Mutations in a minibinder against a Saprospiraceae CBS domain-containing protein

A histidine on a loop marks this site on a CBS domain-containing protein from a Saprospiraceae bacterium, amid hydrophobic helical surfaces and several arginines. The binder is a helical miniprotein of 88 residues. All structures and outcomes here are unverified predictions from a structural model.

Target sequence: MLSKTPISQIMTKDVVVLDINDNLTEAERVFGNRSLRHAPVLDNGQVVGMLSLVDLRRNLQVDDQPEAFMRASRVGDLMTPDPVSVQVNASVLEVASIFTGDDFHAIPVLEGDRIAGIVSTTDIIKFLIDSDREGD

Starting binder: SNKMSAKEVEKEIKEAKKRMKKLVKENKEALKNEDMNEFRKLFKKKVKEAENEKNLKVKLKLLQLLEIMLSLFKAVAEEEKEIAEVNQ

The predicted pose of the binder on its target:
Amino acid sequence: MLSKTPISQIMTKDVVVLDINDNLTEAERVFGNRSLRHAPVLDNGQVVGMLSLVDLRRNLQVDDQPEAFMRASRVGDLMTPDPVSVQVNASVLEVASIFTGDDFHAIPVLEGDRIAGIVSTTDIIKFLIDSDREGD
Amino acid sequence: SNKMSAKEVEKEIKEAKKRMKKLVKENKEALKNEDMNEFRKLFKKKVKEAENEKNLKVKLKLLQLLEIMLSLFKAVAEEEKEIAEVNQ
């Protein structure tokens, strides 16, 4: 079941993204206006990074003038570059295995070179719960 | 595919049980997370299924699933803690 289900069936398709040149004030607004923990970072339509809410806010906590820091800093300065990604036809098992081996909580899903969605550990958990109920 | 012999499957089961015991011990707090109650019920159900499974290849798959589930418990607990620390 995990090995036969493509990740595209469980991913979030309406993915909220950031631009590499957005400043951190814009990024904070995007995270703060939604229950959003992770966003892919795009440069000219291609995924070049990932930014998490945790990464953003930890950097704000160490600065005496966080508002000035946010305006002066770019998403590209804080993002994790060249993130691990998967294609839309990757299995749920493959993606779950990536989460097992690393400290990632969300992974961009691509169709070719284009962003198609995002998948989180919570999405996999929901899938496992839902699949068991249907099999009962 | 079915490439593994019965002896190889038994070795993998022994190793998976060892890893699972370590992961359970290391993640005791994550397993108590109240927001994860439904997932914890599923985990306990799958533990009983693995314990009762007579087909060694199916048992190995169940143990591998349990290991994935424990890693998911750990990942969620770590992220929830980190988010709580930065949302003050």
């Amino acid at each position: 079941m995990l090995s036969k289900t493509p990740i595209s069936q469980i991913m979030t398709k309406d993915v909220v993204v950031l631009d590499i040149n957005d400043n951190l004030t814009e990024a904070e607004r995007v995270f703060g206006n939604r229950s959003l923990r992770h966003a892919p970072v795009l440069d000219n339509g291609q995924v070049v990074g990932m930014l998490s809410l945790v990464d953003l806010r930890r950097n704000l906590q160490v600065d005496d003038q966080p508002e000035a820091f946010m305006r002066a800093s770019r998403v590209g300065d804080l993002m994790t570059p060249d993130p691990v990604s998967v294609q839309v036809n990757a299995s749920v098992l493959e993606v779950a295995s990536i989460f097992t081996g690393d400290d990632f909580h969300a992974i961009p899903v691509l169709e070719g070179d284009r962003i198609a969605g995002i998948v989180s550990t919570t999405d996999i958990i929901k899938f496992l719960i839902d699949s068991d109920r249907e099999g009962d | 595919s079915n490439k593994m012999s019965a002896k190889e499957v038994e070795k993998e089961i022994k190793e998976a049980k060892k890893r699972m015991k370590k992961l359970v011990k290391e993640n005791k707090e994550a397993l108590k997370n109240e927001d994860m109650n439904e997932f914890r019920k599923l985990f306990k159900k799958k533990v009983k299924e693995a314990e009762n499974e007579k087909n060694l290849k199916v048992k190995l798959k169940l143990l591998q699933l349990l290991e994935i589930m424990l890693s998911l418990f750990k990942a969620v607990a770590e992220e929830e803690k980190e988010i709580a620390e930065v949302n003050q």

Each step mutates the parent sequence, the best design so far, and is compared with it. Mutated residues belong to the binder, and the partners they contact belong to the target.

The first step combines Leu72Met and Glu79Asn in binder helix 3. Leu72 rests on Thr121 and Ile125, while Glu79 pairs with Arg37, hydrogen-bonds to His38 and touches His105. Upon mutation, the complex is predicted to form less readily. Met72 adds Phe99 and Ile124, but Asn79 loses its polar contacts, so extra packing may not compensate.

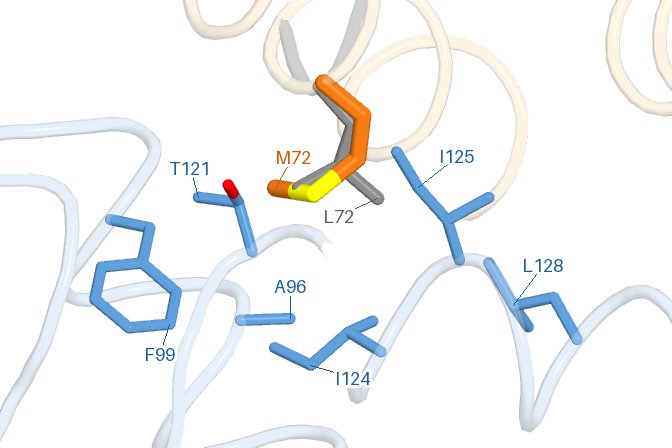
Leu72Met near target Phe99, Thr121, Ile124 and Ile125, with the old side chain gray, the new orange and target residues blue. Only one of the repeated predictions is pictured each time, with dashes for its possible hydrogen bonds; some don't hold up in repeat predictions, and the text doesn't count them.

Lys45Ala removes a helix 2 lysine paired with Asp132 and Asp136, and Ile83Val shortens a side chain against Arg37. The variant is predicted to bind less avidly than the parent sequence. Val83 still touches Arg37, which gains a salt bridge from binder Glu80, but Ala45 has no steady partner. Leaving the aspartates unpaired is a plausible cost.

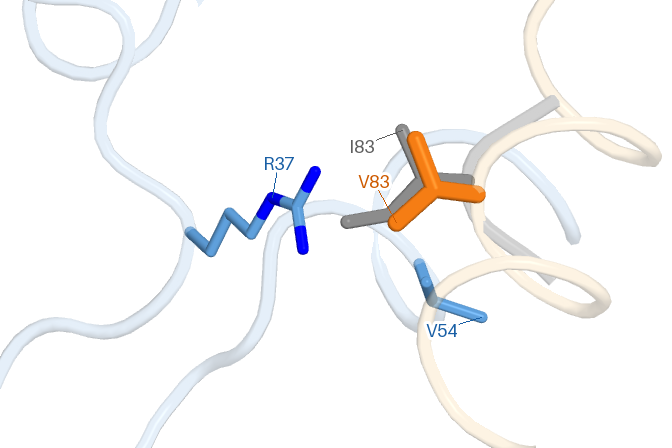
Ile83Val beside target Arg37 and Val54.

Ser71Gly and Ala75Asn alter a serine against Thr100 and an alanine that grazes His105 and Thr121. The pair is predicted to be beneficial and is carried forward. Gly71 hardly meets Thr100, while Asn75 hydrogen-bonds to His105, Thr121 and the backbone of Phe99 and Phe104. An amide both donates and accepts hydrogen bonds, which probably suits this exposed backbone, though neither mutation is tested alone.

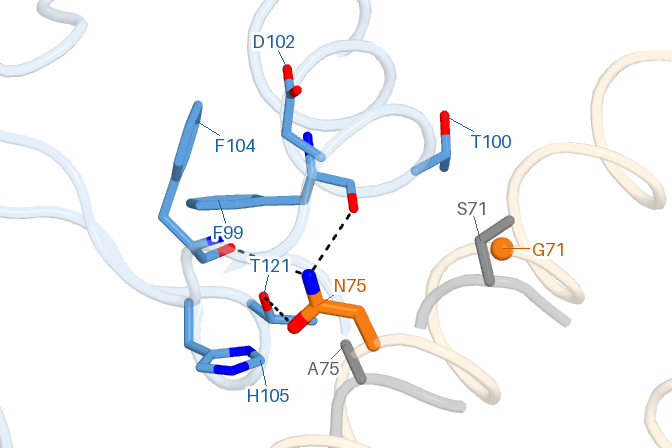
Ala75Asn and Ser71Gly among target Phe99, Thr100, Phe104, His105 and Thr121.

Glu38Met and Glu79Gln neutralize glutamates paired with Arg133 and Arg37, respectively. The computed effect on binding is unfavorable. Met38 stays against Ile129 and Gln79 against His105, but the salt bridges and the His38 hydrogen bond disappear, and their combined loss may be responsible.

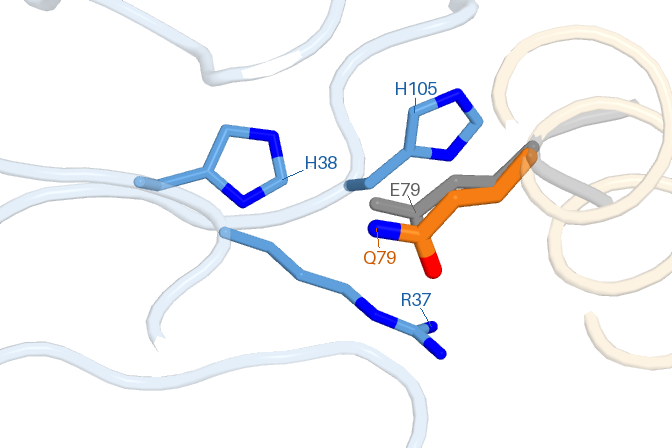
Glu79Gln with target Arg37, His38 and His105.

Glu79Arg reverses the charge facing Arg37, and Glu82Ile replaces a residue that touches Val54 and hydrogen-bonds to His105. Predicted affinity is compromised. Ile82 keeps only Val54, and Arg79 brings positive charge close to Arg37, suggesting repulsion.

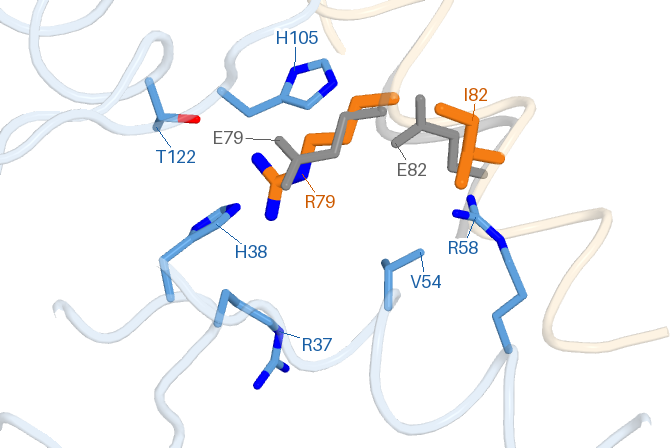
Glu79Arg and Glu82Ile near target Arg37, His38, Val54 and His105.

Leu72Thr shrinks the leucine on Thr100, Thr121 and Ile125, and Glu79Ser trims the partner of Arg37 and His38. With both, the complex is expected to form as readily as before, and the parent sequence stays. Thr72 lies on Ile124 and Ile125, and Ser79 touches only His105. The Glu79 salt bridge thus appears dispensable here, and the contacts do not explain why this pair fares better than Leu72Met with Glu79Asn.

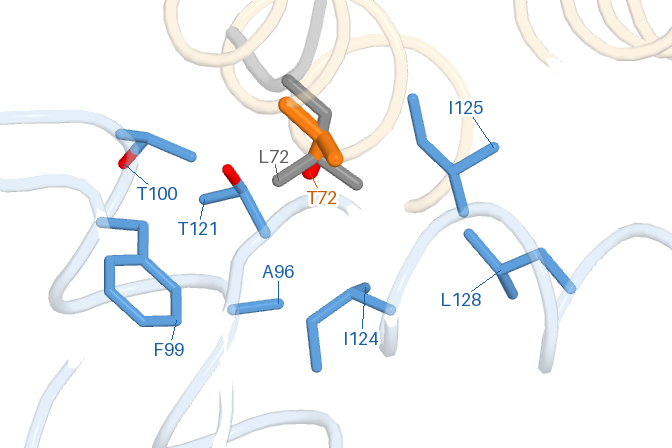
Leu72Thr near target Thr100, Thr121, Ile124 and Ile125.

Ala30Val changes a helix 1 residue with no steady target contact, and Ile83Phe enlarges the residue against Arg37. Upon these mutations, the modelled complex forms more readily, and both enter the parent sequence. Val30 remains off the interface, whereas Phe83 reaches Leu53 and Val54 as well as Arg37. Fuller coverage of this hydrophobic patch is the likelier cause.

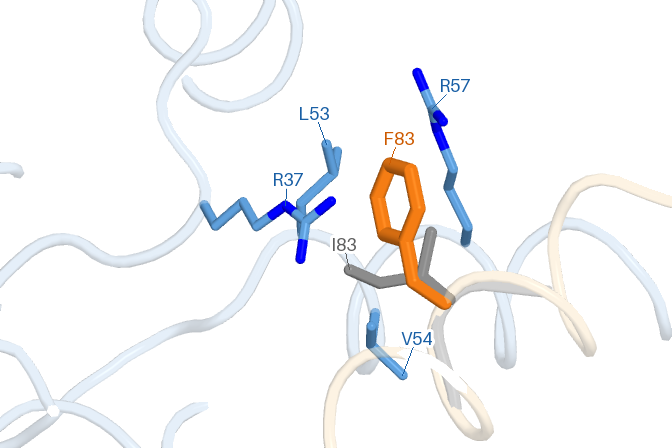
Ile83Phe against target Arg37, Leu53 and Val54.

Leu42Met replaces a leucine on Leu128 and Asp132, and Phe83Met replaces the new aromatic ring. This variant is expected to bind about as well as the parent sequence and is not retained. Met42 keeps the same partners, and Met83 holds Arg37 and Val54 without Leu53, suggesting that a long aliphatic chain can stand in for the ring.

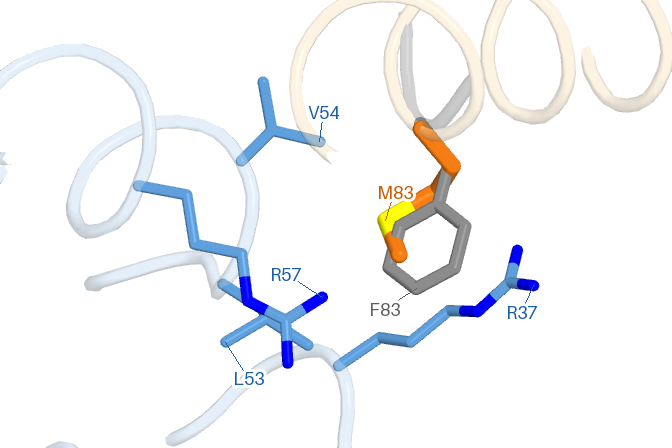
Phe83Met near target Arg37, Leu53 and Val54.

Asp35Lys reverses a charge against Lys126, and Leu72Phe enlarges the leucine on Ala96, Thr100, Thr121 and Ile125. The pair is predicted to be severely harmful to binding. Lys35 shifts to Ile125, and Phe72 gains Phe99 and Ile124 but leaves Thr121. Binder Phe39 loses Leu128, and binder Asn75 loses a hydrogen bond to the Asp102 backbone. The ring may wedge its neighbors away, although the charge reversal could also contribute.

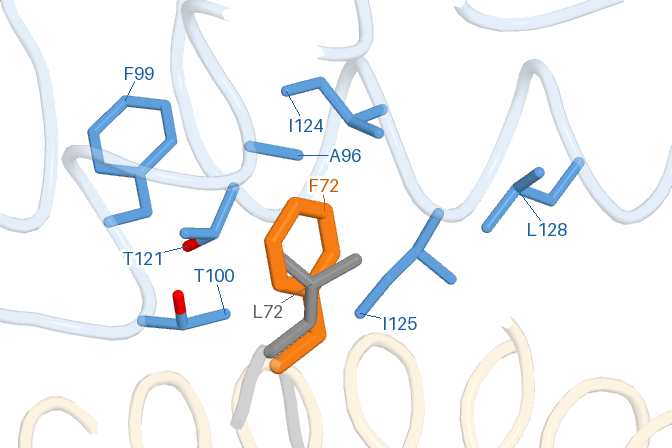
Leu72Phe among target Ala96, Phe99, Thr100, Ile124 and Ile125.

Leu72Ser shortens the same leucine, while Asn75Leu replaces the amide bonded to His105, Thr121 and nearby backbone. The predicted effect is unfavorable. Ser72 touches only Ile125. Leu75 fits against Phe99, Thr100, His105 and Thr121, but its side chain cannot hydrogen-bond, probably leaving polar groups unsatisfied.

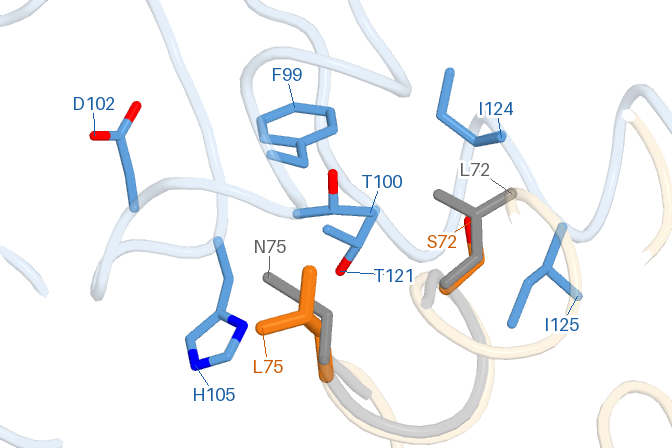
Asn75Leu and Leu72Ser near target Phe99, His105, Thr121 and Ile125.

Glu82Trp replaces the glutamate at Val54 and His105, and Val86Asn replaces a valine nestled against Val54, Arg57 and Arg58. Computed affinity is conserved, and the parent sequence stands. Asn86 merely brushes Gln61, but Trp82 covers Val54 and Arg58, perhaps making up the lost packing.

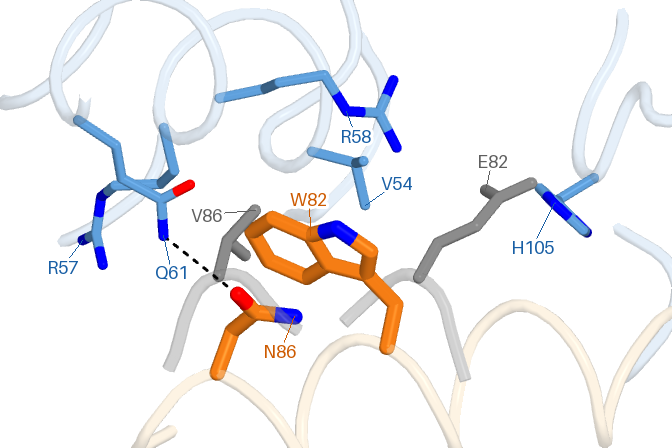
Glu82Trp and Val86Asn near target Val54, Arg57, Arg58 and Gln61.

Phe39Met replaces the helix 2 ring spanning Ile125, Leu128 and Ile129, and Leu65Ile changes a residue that grazes Leu2. With these mutations, the complex should form less readily in the model. Ile65 has no steady contact and Met39 misses Ile129, suggesting that this hydrophobic face prefers a broad side chain.

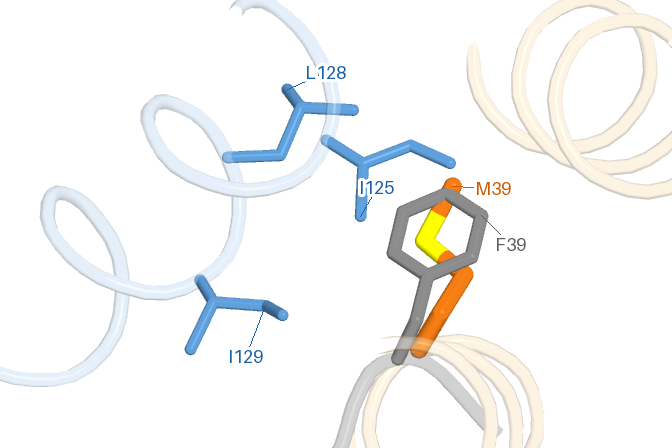
Phe39Met against target Ile125, Leu128 and Ile129.

Glu38Lys reverses the charge of a residue on Ile129 and Arg133, and Leu65Phe enlarges the leucine near Leu2. Upon mutation, the complex is predicted to form just as readily, so neither is kept. Lys38 retains Ile129 without the salt bridge, while Phe65 settles on Leu2 and Leu128. Either the changes offset each other or the bridge matters little.

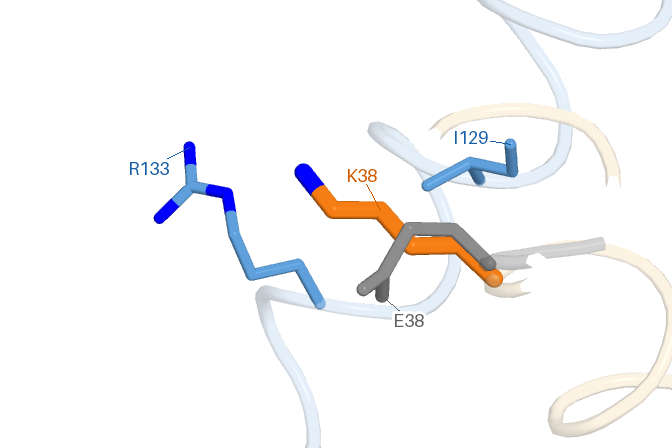
Glu38Lys beside target Ile129 and Arg133.

Glu82Gln and Glu85Leu remove acids that engage His105 and Arg58, respectively. The variant is predicted to bind about as avidly as the parent sequence, which remains. Gln82 keeps Val54, and the Leu85 backbone hydrogen-bonds to Gln61. The lost polar contacts seem to contribute little.

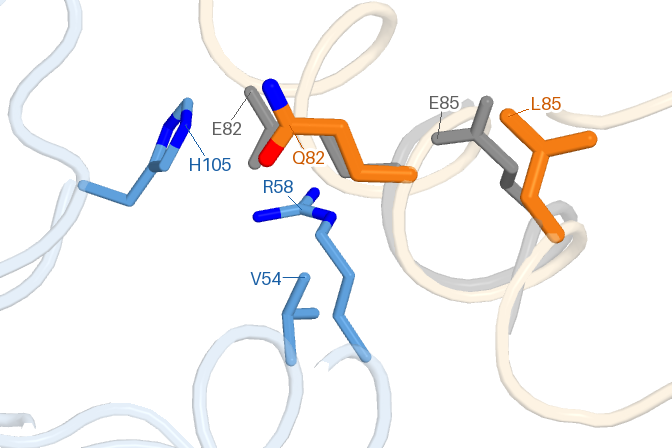
Glu82Gln and Glu85Leu near target Val54, Arg58 and His105.

Lys46Glu reverses a charge at the edge of Asp132, and Val86Trp enlarges the valine against Val54, Arg57 and Arg58. Together they are predicted to be very harmful. Glu46 sets one acid beside another, while Trp86 touches Val54, Arg58 and Gln61 but loses Arg57 and its backbone bond to Gln61. Repulsion, crowding or both may be responsible.

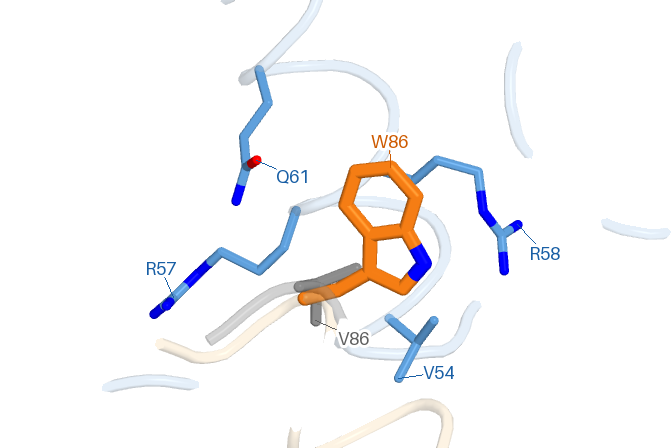
Val86Trp among target Val54, Arg57, Arg58 and Gln61.

Ile68Leu alters a residue skimming Leu93, Ala96 and Thr100, and Glu78Asn one skimming His105. The computed effect is neutral, and the parent sequence is unchanged. Leu68 rests on Ala96 and Asn78 still hardly reaches His105, consistent with peripheral positions.

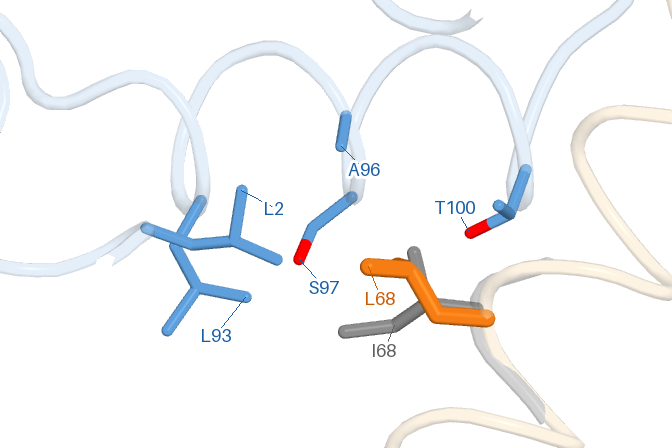
Ile68Leu near target Leu93, Ala96 and Thr100.

Phe39Thr removes the ring from Ile125, Leu128 and Ile129, and Gly71Ser restores the serine beside Thr100. The predicted affinity is compromised. Ser71 regains Thr100, but Thr39 only grazes the isoleucines, and binder Leu72 loses Ala96. As with Phe39Met, reduced hydrophobic coverage is a likely cause.

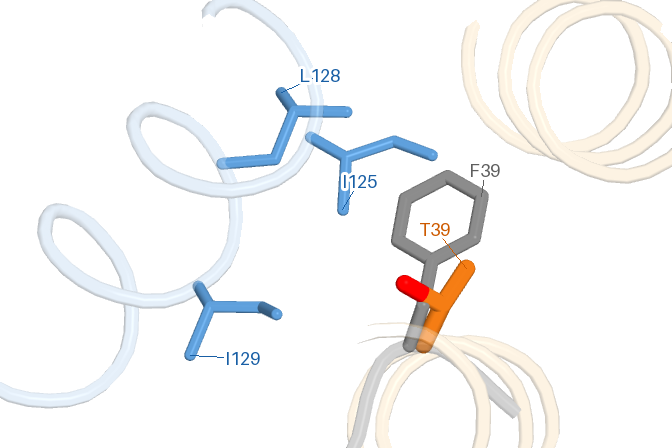
Phe39Thr near target Ile125, Leu128 and Ile129.

Leu72Lys puts a charge into the contact with Ala96, Thr100, Thr121 and Ile125, and Asn75Ser shortens the amide bonded to the target backbone. The resulting complex is expected to form less readily. Lys72 hydrogen-bonds to the backbone of Ala96 and Phe99, while Ser75 bonds only to His105 and Thr121. Burying a charge and losing the reach of asparagine may both be costly.

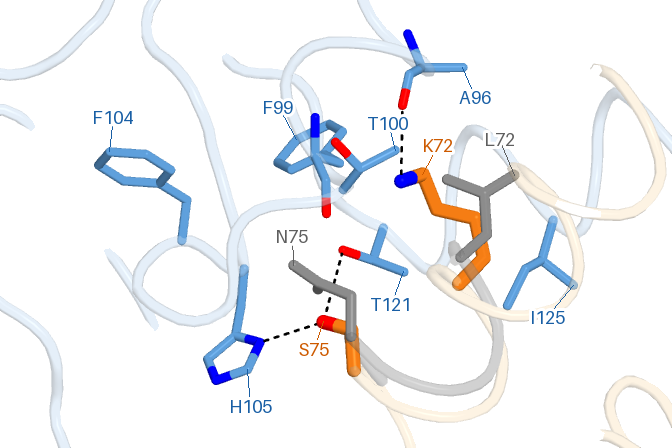
Leu72Lys and Asn75Ser among target Ala96, Phe99, Phe104, His105 and Thr121.

The best design carries Ala30Val, Ser71Gly, Ala75Asn and Ile83Phe. Its predicted binding is far better than that of the starting binder, and the interface is modelled with confidence.

Final binder: SNKMSAKEVEKEIKEAKKRMKKLVKENKEVLKNEDMNEFRKLFKKKVKEAENEKNLKVKLKLLQLLEIMLGLFKNVAEEEKEFAEVNQ

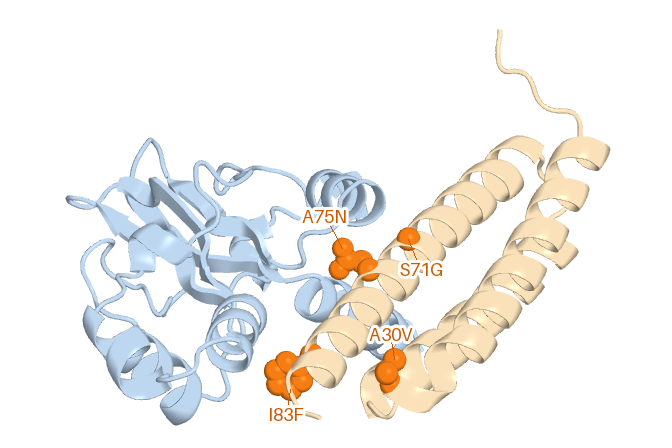
The final complex, with the target pale blue, the binder pale orange and side chains that differ from the start as orange spheres.

The predictions favor asparagine at binder position 75, bonded to target His105, Thr121 and the backbone of Phe99, Asp102 and Phe104. They also favor phenylalanine at 39 across target Ile125, Leu128 and Ile129, a modest side chain such as leucine or threonine at 72, and phenylalanine or methionine at 83 over target Arg37 and Val54. Lysine at 45 suits the target's aspartates, and glutamate or serine suits 79, while binder positions 68, 78, 82 and 85 appear tolerant.

The modelled results argue against large rings at binder positions 72 and 86, smaller residues at 39, and serine or leucine at 75. They also discourage positive charge near target Arg37 or Lys126 and added negative charge near target Asp132. Because every step pairs mutations, each of these preferences is an inference.